# Minibinder substitutions against 5-hydroxyisourate hydrolase

An aspartate, lying on a strand near an arginine and several leucines, marks this site on 5-hydroxyisourate hydrolase from Actinomycetes. The binder is a helical miniprotein of 80 residues. All structures and binding effects described here are computed, and none has been measured.

Target sequence: MVNEYTRATGPRELVSSPDGCGDMGISVEAQDAVYGRPAAGMEVRLERMADTRWVLDGKSEIGHEGHVREWLTLDLSRGLYRVVFSGERYFGALGLSSAYPEISVVFRLLGEQDASVYKIQVWLSPYSYSTNFGSRI

Starting binder: NAISKMDKIIKFVEQDKDMEILANRMARVLKKAQKEIGSELDKLIEELKEGVESGMPKEELKKRIISIYEKARAILKRAQ

Predicted structure:
Amino acid sequence: MVNEYTRATGPRELVSSPDGCGDMGISVEAQDAVYGRPAAGMEVRLERMADTRWVLDGKSEIGHEGHVREWLTLDLSRGLYRVVFSGERYFGALGLSSAYPEISVVFRLLGEQDASVYKIQVWLSPYSYSTNFGSRI
Amino acid sequence: NAISKMDKIIKFVEQDKDMEILANRMARVLKKAQKEIGSELDKLIEELKEGVESGMPKEELKKRIISIYEKARAILKRAQ
């Protein structure tokens, strides 16, 4: 049987950027599961664990295409991070109440050798969400 | 590489963006660069962290980021 799938599974695929764009960035995406569309305008923040506290490293909004473009080139170092999605404020502007004041996805970046871009995806509704974390080239 | 990252951050400083974020990003860039050139950047990194942690006013923090950028840039150019 020929394997028709070429998608790598596991923590990362062993492909690195060979040029000066070897910066580690993140692709942050959010989908509105109520209306089946990008969660455009949802506020997000990126925090990094520095010593014993979270420090603010980015603050933005989900764009019309469903992601935060300017974080792709942040040159993130290895460490512990979190992305926080302000879902209550987003759904409240649509006239919906939410069980979640915000949603936090905590993840570890393992280093430049593991991936050139990390991807965080969230599918949100007022009372449910799912998330996926991976690395891509 | 580190120099180009700092130059990018400085452009946002000139646009009066969120100074806390820009200070934290500068510190991250300097910390990564420190792995390659040793501890010469330690004091500059600590000055950025102190500025954020002390709740320094925006204009004062802006001046500190610019001063640290100039010093760090000079150090990194000498190390090339």

The aspartate is target Asp57, and the binder's second helix meets it three ways: Ile21 packs against it, Arg25 hydrogen-bonds to its backbone, and Arg28 pairs with its charge. Each design below makes substitutions in the incumbent, the best binder up to that point.

## Design 1: Ile21→Thr

Binder Ile21 lies along the target strand formed by Leu56, Asp57, Gly58 and Lys59. With Ile21→Thr installed, the binder is predicted to be inferior to the incumbent. No reliable pose emerges. Threonine keeps the branched shape but is smaller and polar, so it probably covers the strand less well.

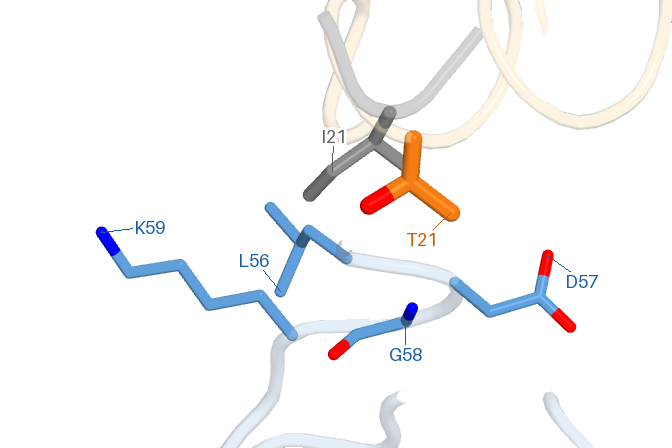
Ile21→Thr, with the old side chain in gray, the new one in orange, and target Leu56, Asp57, Gly58 and Lys59 in blue. These views use one predicted model apiece and draw its polar contacts as dashes; a bond that most other predictions lack is treated as absent in the text.

## Design 2: Ile21→His + Arg28→Asp

Ile21 covers the strand, while Arg28 bridges to target Asp57, rests against target Arg48 and Leu76, and hydrogen-bonds to the backbone of target Asp75. This variant is expected to bind far more weakly than the incumbent. Its placement is uncertain. A carboxylate facing Asp57 would plausibly be repelled, though histidine may share the blame.

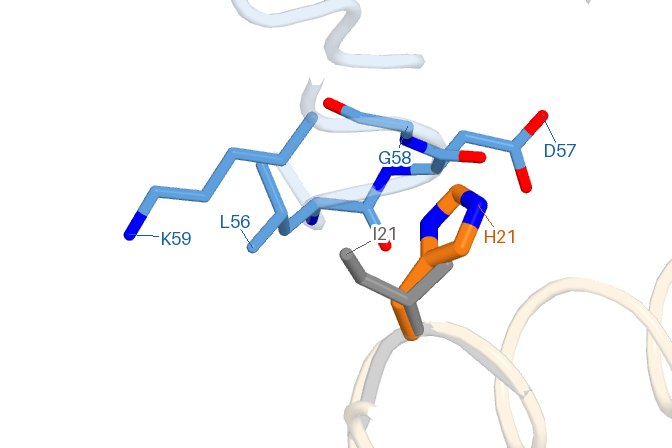
Ile21→His, overlaid on the earlier pose, beside target Leu56 through Lys59.

## Design 3: Lys5→His + Ile21→Tyr + Lys32→Tyr

Lys5, on helix 1, touches target Asp75. Ile21 sits on the strand, and Lys32, further along helix 2, has no regular partner. The prediction is that binding falls sharply. No convincing complex forms. Tyrosine may be too bulky at position 21, but its effect cannot be separated from the loss of two lysines.

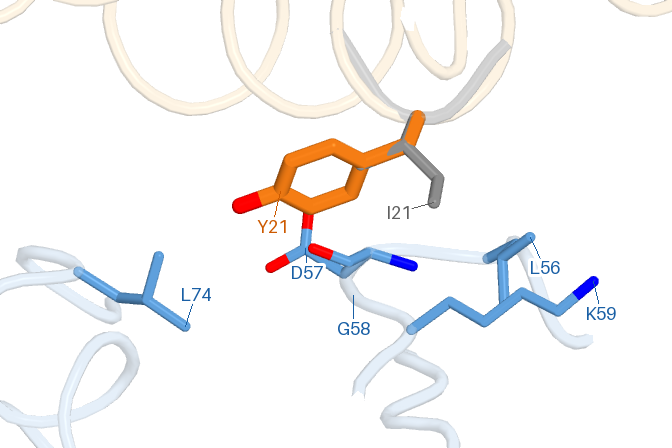
Ile21→Tyr, overlaid on the earlier pose, with target Leu56 through Lys59 and Leu74.

## Design 4: Asp18→Thr

Asp18, in the loop before helix 2, only grazes target Leu56. The variant is modelled as a much looser binder than the incumbent. It has no dependable pose, which so marginal a contact does not explain. Aspartate often stabilizes the start of a helix and might do so here.

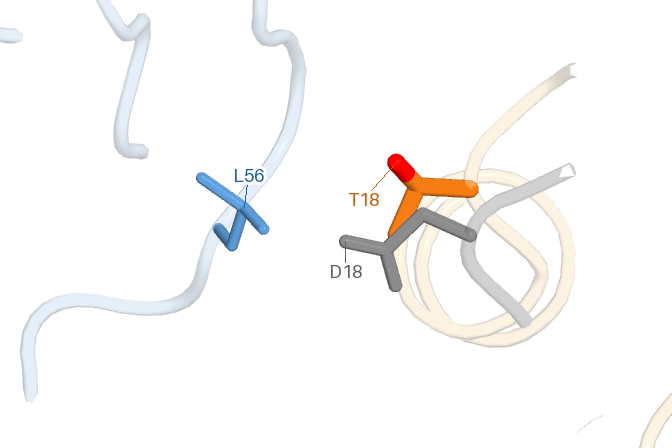
Asp18→Thr beside target Leu56.

## Design 5: Asn24→His + Lys32→Leu

Asn24, on helix 2, touches target Val55 and hydrogen-bonds to the backbone of target Leu56, while its own backbone bonds to target Arg48. Lys32 makes no lasting contact. As far as predicted binding goes, the pair is highly detrimental. The binder finds no clear seat. Histidine may not reproduce the small amide's bonding geometry, although the leucine could also contribute.

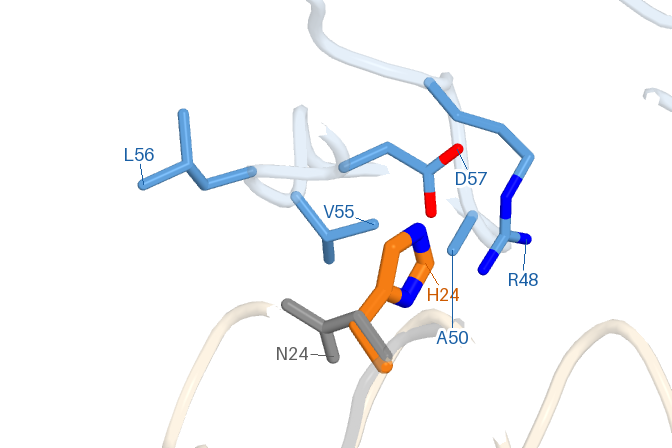
Asn24→His, overlaid on the earlier pose, among target Arg48, Ala50, Val55, Leu56 and Asp57.

## Design 6: Asn24→Val

Here Asn24, with its links to target Arg48, Val55 and Leu56, changes alone. With valine installed, the binder is expected to be about equivalent, and the incumbent stays. The pose differs, however, with Val24 against target Leu72 and Val117. Valine's side chain cannot hydrogen-bond, so the tie seems to reflect another way of docking more than tolerance at the original site.

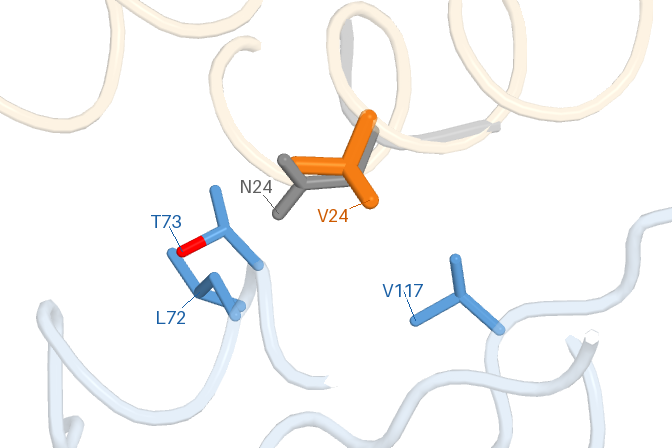
Asn24→Val, with the old binder overlaid on the new pose, near target Leu72, Thr73 and Val117.

## Design 7: Asp18→Tyr + Asn24→Val + Glu53→Asp

Asn24 bonds to the target strand, Asp18 brushes target Leu56, and Glu53, on helix 3, just reaches target Arg53. The variant is predicted to show weaker binding than the incumbent. No pose is well supported. Since valine alone ties on this background, one or both added substitutions probably account for the drop.

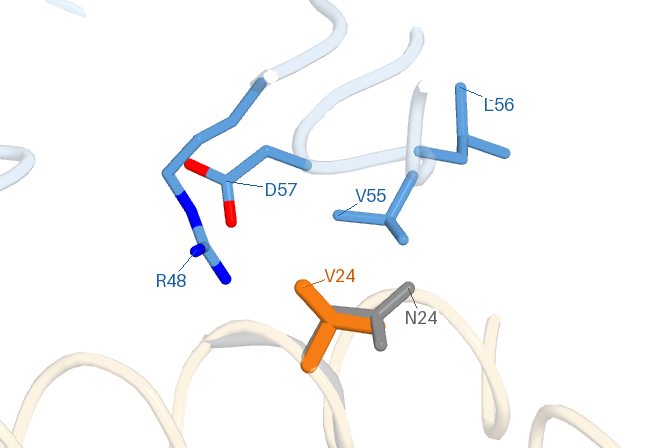
Asn24→Val, overlaid on the earlier pose, with target Arg48, Val55, Leu56 and Asp57.

## Design 8: Ile21→Trp

Ile21 rests on target Leu56 through Lys59, where Gly58 leaves the backbone exposed. The computed call for tryptophan is that binding is far down. The complex is poorly defined. A large indole probably holds the helix away from a surface that isoleucine fits closely.

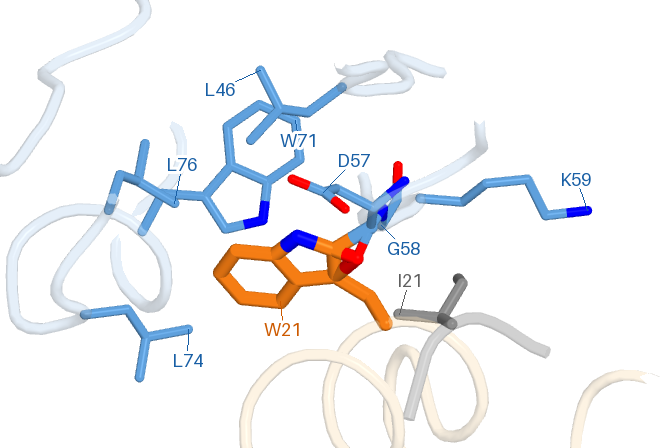
Ile21→Trp with target Leu46, Asp57, Gly58, Lys59, Trp71, Leu74 and Leu76.

## Design 9: Lys5→Ala + Lys8→Val + Ser39→Lys

Lys5 contacts target Asp75, whereas Lys8 on helix 1 and Ser39 in a loop have no consistent partners. Predicted binding is much looser than the incumbent's. The variant cannot be placed with confidence. Removing positive charge near an acidic target loop is one possible cause, but no substitution is isolated.

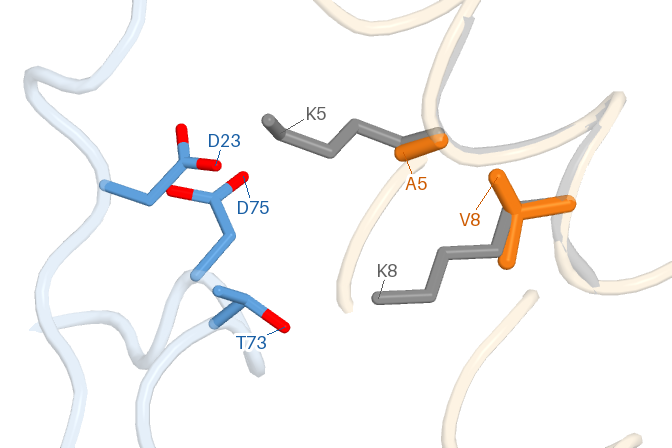
Lys5→Ala + Lys8→Val, overlaid on the earlier pose, with target Asp23, Thr73 and Asp75.

## Design 10: Met26→Leu

Met26 belongs to helix 2 but does not steadily touch the target. For predicted binding, Met26→Leu is strongly beneficial, and this design becomes the incumbent. Leu26 also stays out of the interface, so contacts do not explain the gain. Leucine is less flexible than methionine and may brace the binding helix against the rest of the fold.

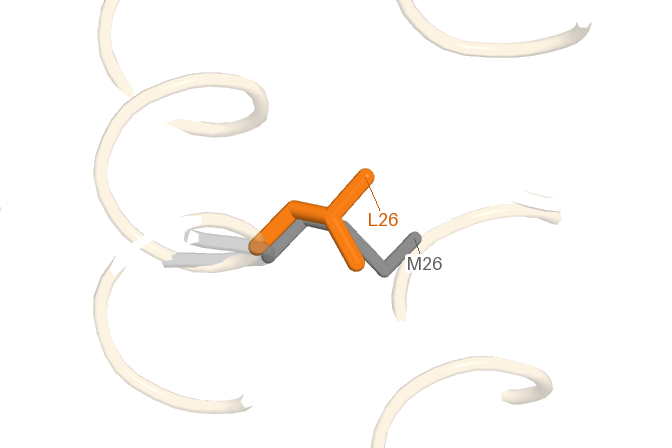
Met26→Leu, with no target residue close enough to draw.

## Design 11: Phe12→Gln + Glu14→Leu

Both positions lie on helix 1, without stable target contacts. With this pair installed alongside Leu26, the binder is predicted to be superior, and it takes over as incumbent. Neither new residue engages the target. Glutamine and leucine both suit helices, so the benefit may be internal, and it could come from either.

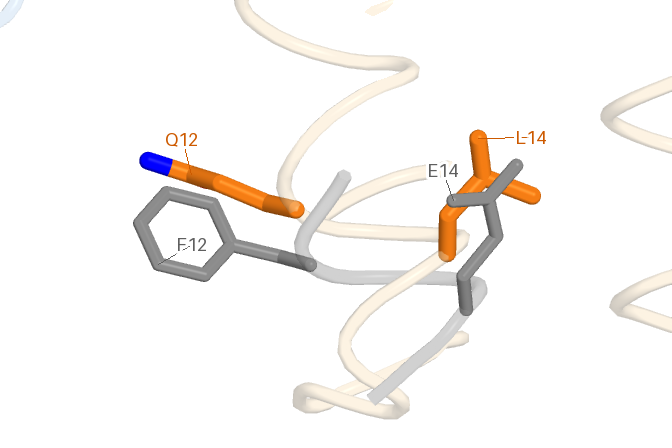
Phe12→Gln + Glu14→Leu, with no target residue in drawing range.

## Design 12: Ile68→Val

Ile68 sits on helix 4, outside the interface. The variant is expected to bind on par with the incumbent, which is retained. Val68 gains no contact, and the fold apparently tolerates losing one carbon here.

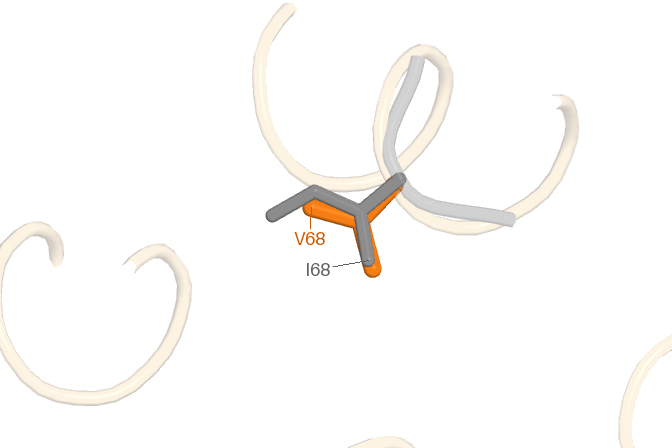
Ile68→Val, with no target residue near enough to show.

## Design 13: Glu46→Arg + Lys58→Pro

Neither Glu46, on helix 3, nor Lys58, early in helix 4, has a regular target partner. The call is that predicted binding goes down. The new residues remain unengaged, although binder Lys32 gains a salt bridge to target Asp75. The contacts do not account for the loss, and an added salt bridge evidently need not mean a better design.

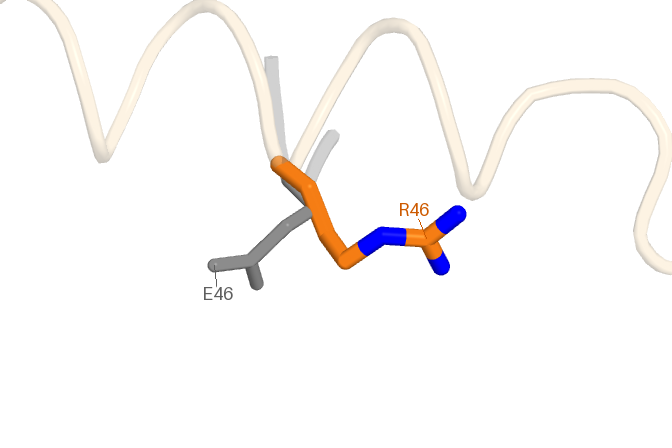
Glu46→Arg, with no target residue close enough to draw.

## Design 14: Lys5→Arg + Ile21→Ala + Lys35→Arg

In the incumbent, Lys5 forms a salt bridge with target Asp75, Ile21 covers the strand, and Lys35, on helix 2, skims target Arg78. This variant is predicted to be far looser. It settles into no reliable pose. Both arginines preserve charge, making lost packing at position 21 the leading suspect, though alanine is not tested alone.

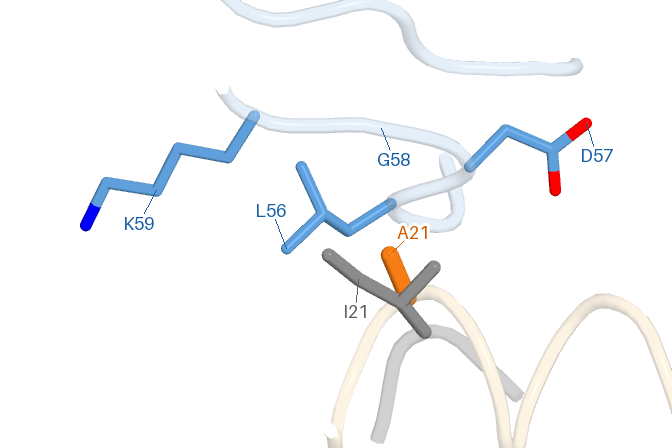
Ile21→Ala against target Leu56 through Lys59.

## Design 15: Asn24→Val

This substitution returns on a binder carrying Gln12, Leu14 and Leu26, where Asn24 touches target Val55 and Leu56 and keeps both hydrogen bonds. As far as modelled binding goes, it is severely detrimental. Val24 again meets target Leu72 and Val117 in a different pose. Plausibly the intervening substitutions help mainly the original pose, so a switch that matches the starting binder falls well short of this one.

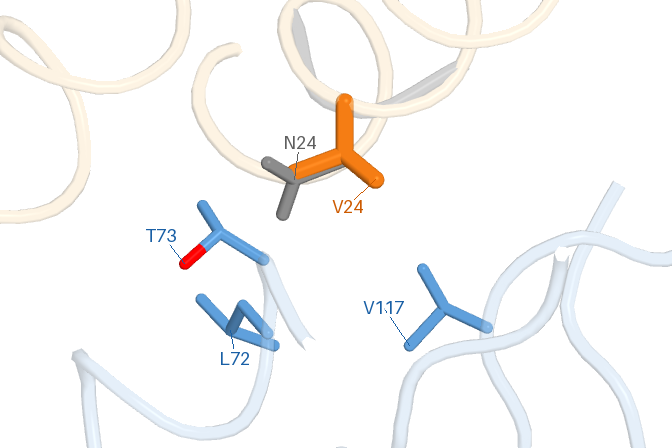
Asn24→Val near target Leu72, Thr73 and Val117, with the old binder overlaid on the new pose.

## Design 16: Ser4→Asp

Ser4 lies early in helix 1 and holds no steady contact. With aspartate installed, the binder is predicted to be equivalent, and the incumbent stands. Asp4 also finds no lasting partner, which suggests that this position can accept a negative charge.

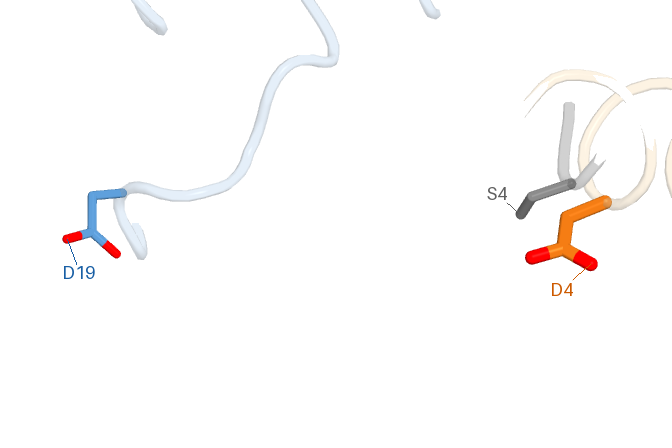
Ser4→Asp near target Asp19.

## Design 17: Ala27→Val + Lys32→Asn

On helix 2, Ala27 has no regular partner, and Lys32 lightly brushes target Cys21, Gly22 and Ser77. The variant is expected to match the incumbent, and it is not carried forward. Val27 stays unengaged, while Asn32 grazes target Glu112. Trading one marginal contact for another appears to matter little.

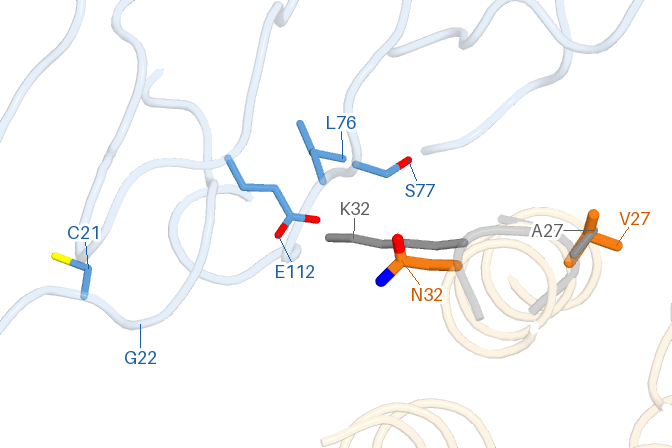
Ala27→Val + Lys32→Asn with target Cys21, Gly22, Leu76, Ser77 and Glu112.

## Design 18: Glu46→Arg + Glu47→Arg

These neighbors on helix 3 make no sustained contact with the target. The computed call is that binding is down. Neither arginine finds a partner, and binder Arg28 loses its packing against target Ser77. Both designs containing Glu46→Arg fare worse, perhaps because added positive charge disturbs the helix or suits an arginine-bearing site poorly.

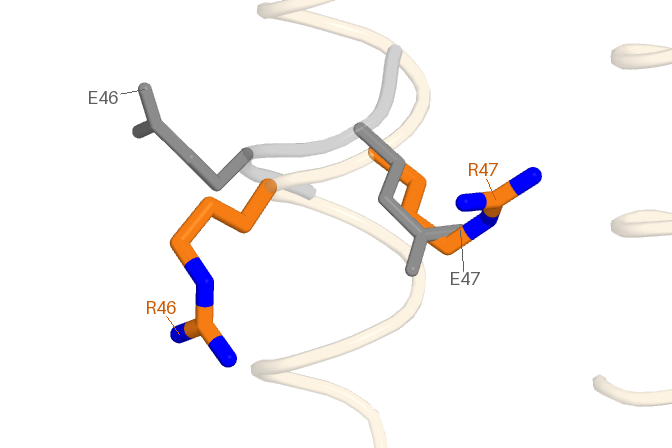
Glu46→Arg + Glu47→Arg, with no target residue in drawing range.

## Design 19: Asn1→Ser + Lys43→Glu + Lys58→Pro

Asn1 at the amino terminus, Lys43 on helix 3 and Lys58 on helix 4 all lack stable target contacts. The variant is predicted to be tighter than the incumbent and replaces it. The new residues stay off the interface, but binder Arg28 gains a hydrogen bond to the backbone of target Leu74, and binder Lys32 bridges to target Asp75. That bridge also accompanies Pro58 in the unsuccessful design 13, so it seems insufficient alone. More negative charge on helix 3 may help, though the credit belongs to the trio.

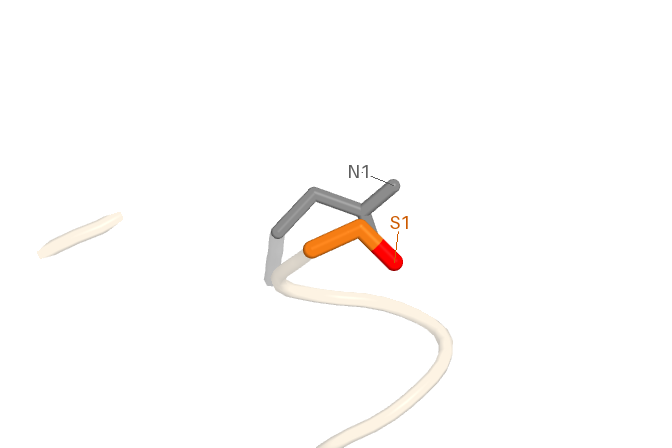
Asn1→Ser, with no target residue near enough to show.

## The resulting binder

Design 19 is the best overall and is predicted to bind far better than the start. It carries Asn1→Ser + Phe12→Gln + Glu14→Leu + Met26→Leu + Lys43→Glu + Lys58→Pro, and its modelled interface is well defined.

Final binder: SAISKMDKIIKQVLQDKDMEILANRLARVLKKAQKEIGSELDELIEELKEGVESGMPPEELKKRIISIYEKARAILKRAQ

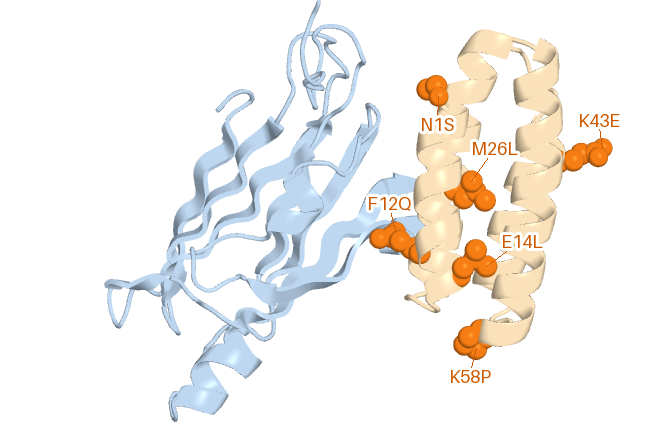
The final complex, with the target in pale blue, the binder in pale orange, and side chains that differ from the start as orange spheres.

## What this target wants

The predictions favor keeping the contact face of helix 2 intact. Position 21 suits a medium-sized, branched hydrophobic side chain over target Leu56 through Lys59: threonine and tryptophan each do worse than isoleucine, as does every combination that replaces it. Position 24 suits asparagine, whose small amide can bond to the strand backbone. Binder Glu20 packs against target Leu56, and binder Arg25 holds the backbone of target Asp57. At position 28, arginine offers the reach and charge to pair with Asp57 while bonding to the backbones of target Leu74 and Asp75.

Complementary charges surround this center in the final model. Binder Lys5 pairs with target Asp23 and Asp75, binder Lys32 with target Asp75, binder Lys49 with target Asp51, and binder Glu53 with target Arg53. None of these is tested alone, and Lys32 appears replaceable before its bridge forms.

The predictions argue against resizing Ile21, replacing Asn24 or putting threonine at position 18. On the weaker evidence of combined substitutions, they also disfavor an acid at position 28 and arginines at positions 46 and 47. Every predicted gain comes from positions without steady target contact, most clearly Met26→Leu, so the favored approach is to preserve the contact residues and refine the scaffold behind them.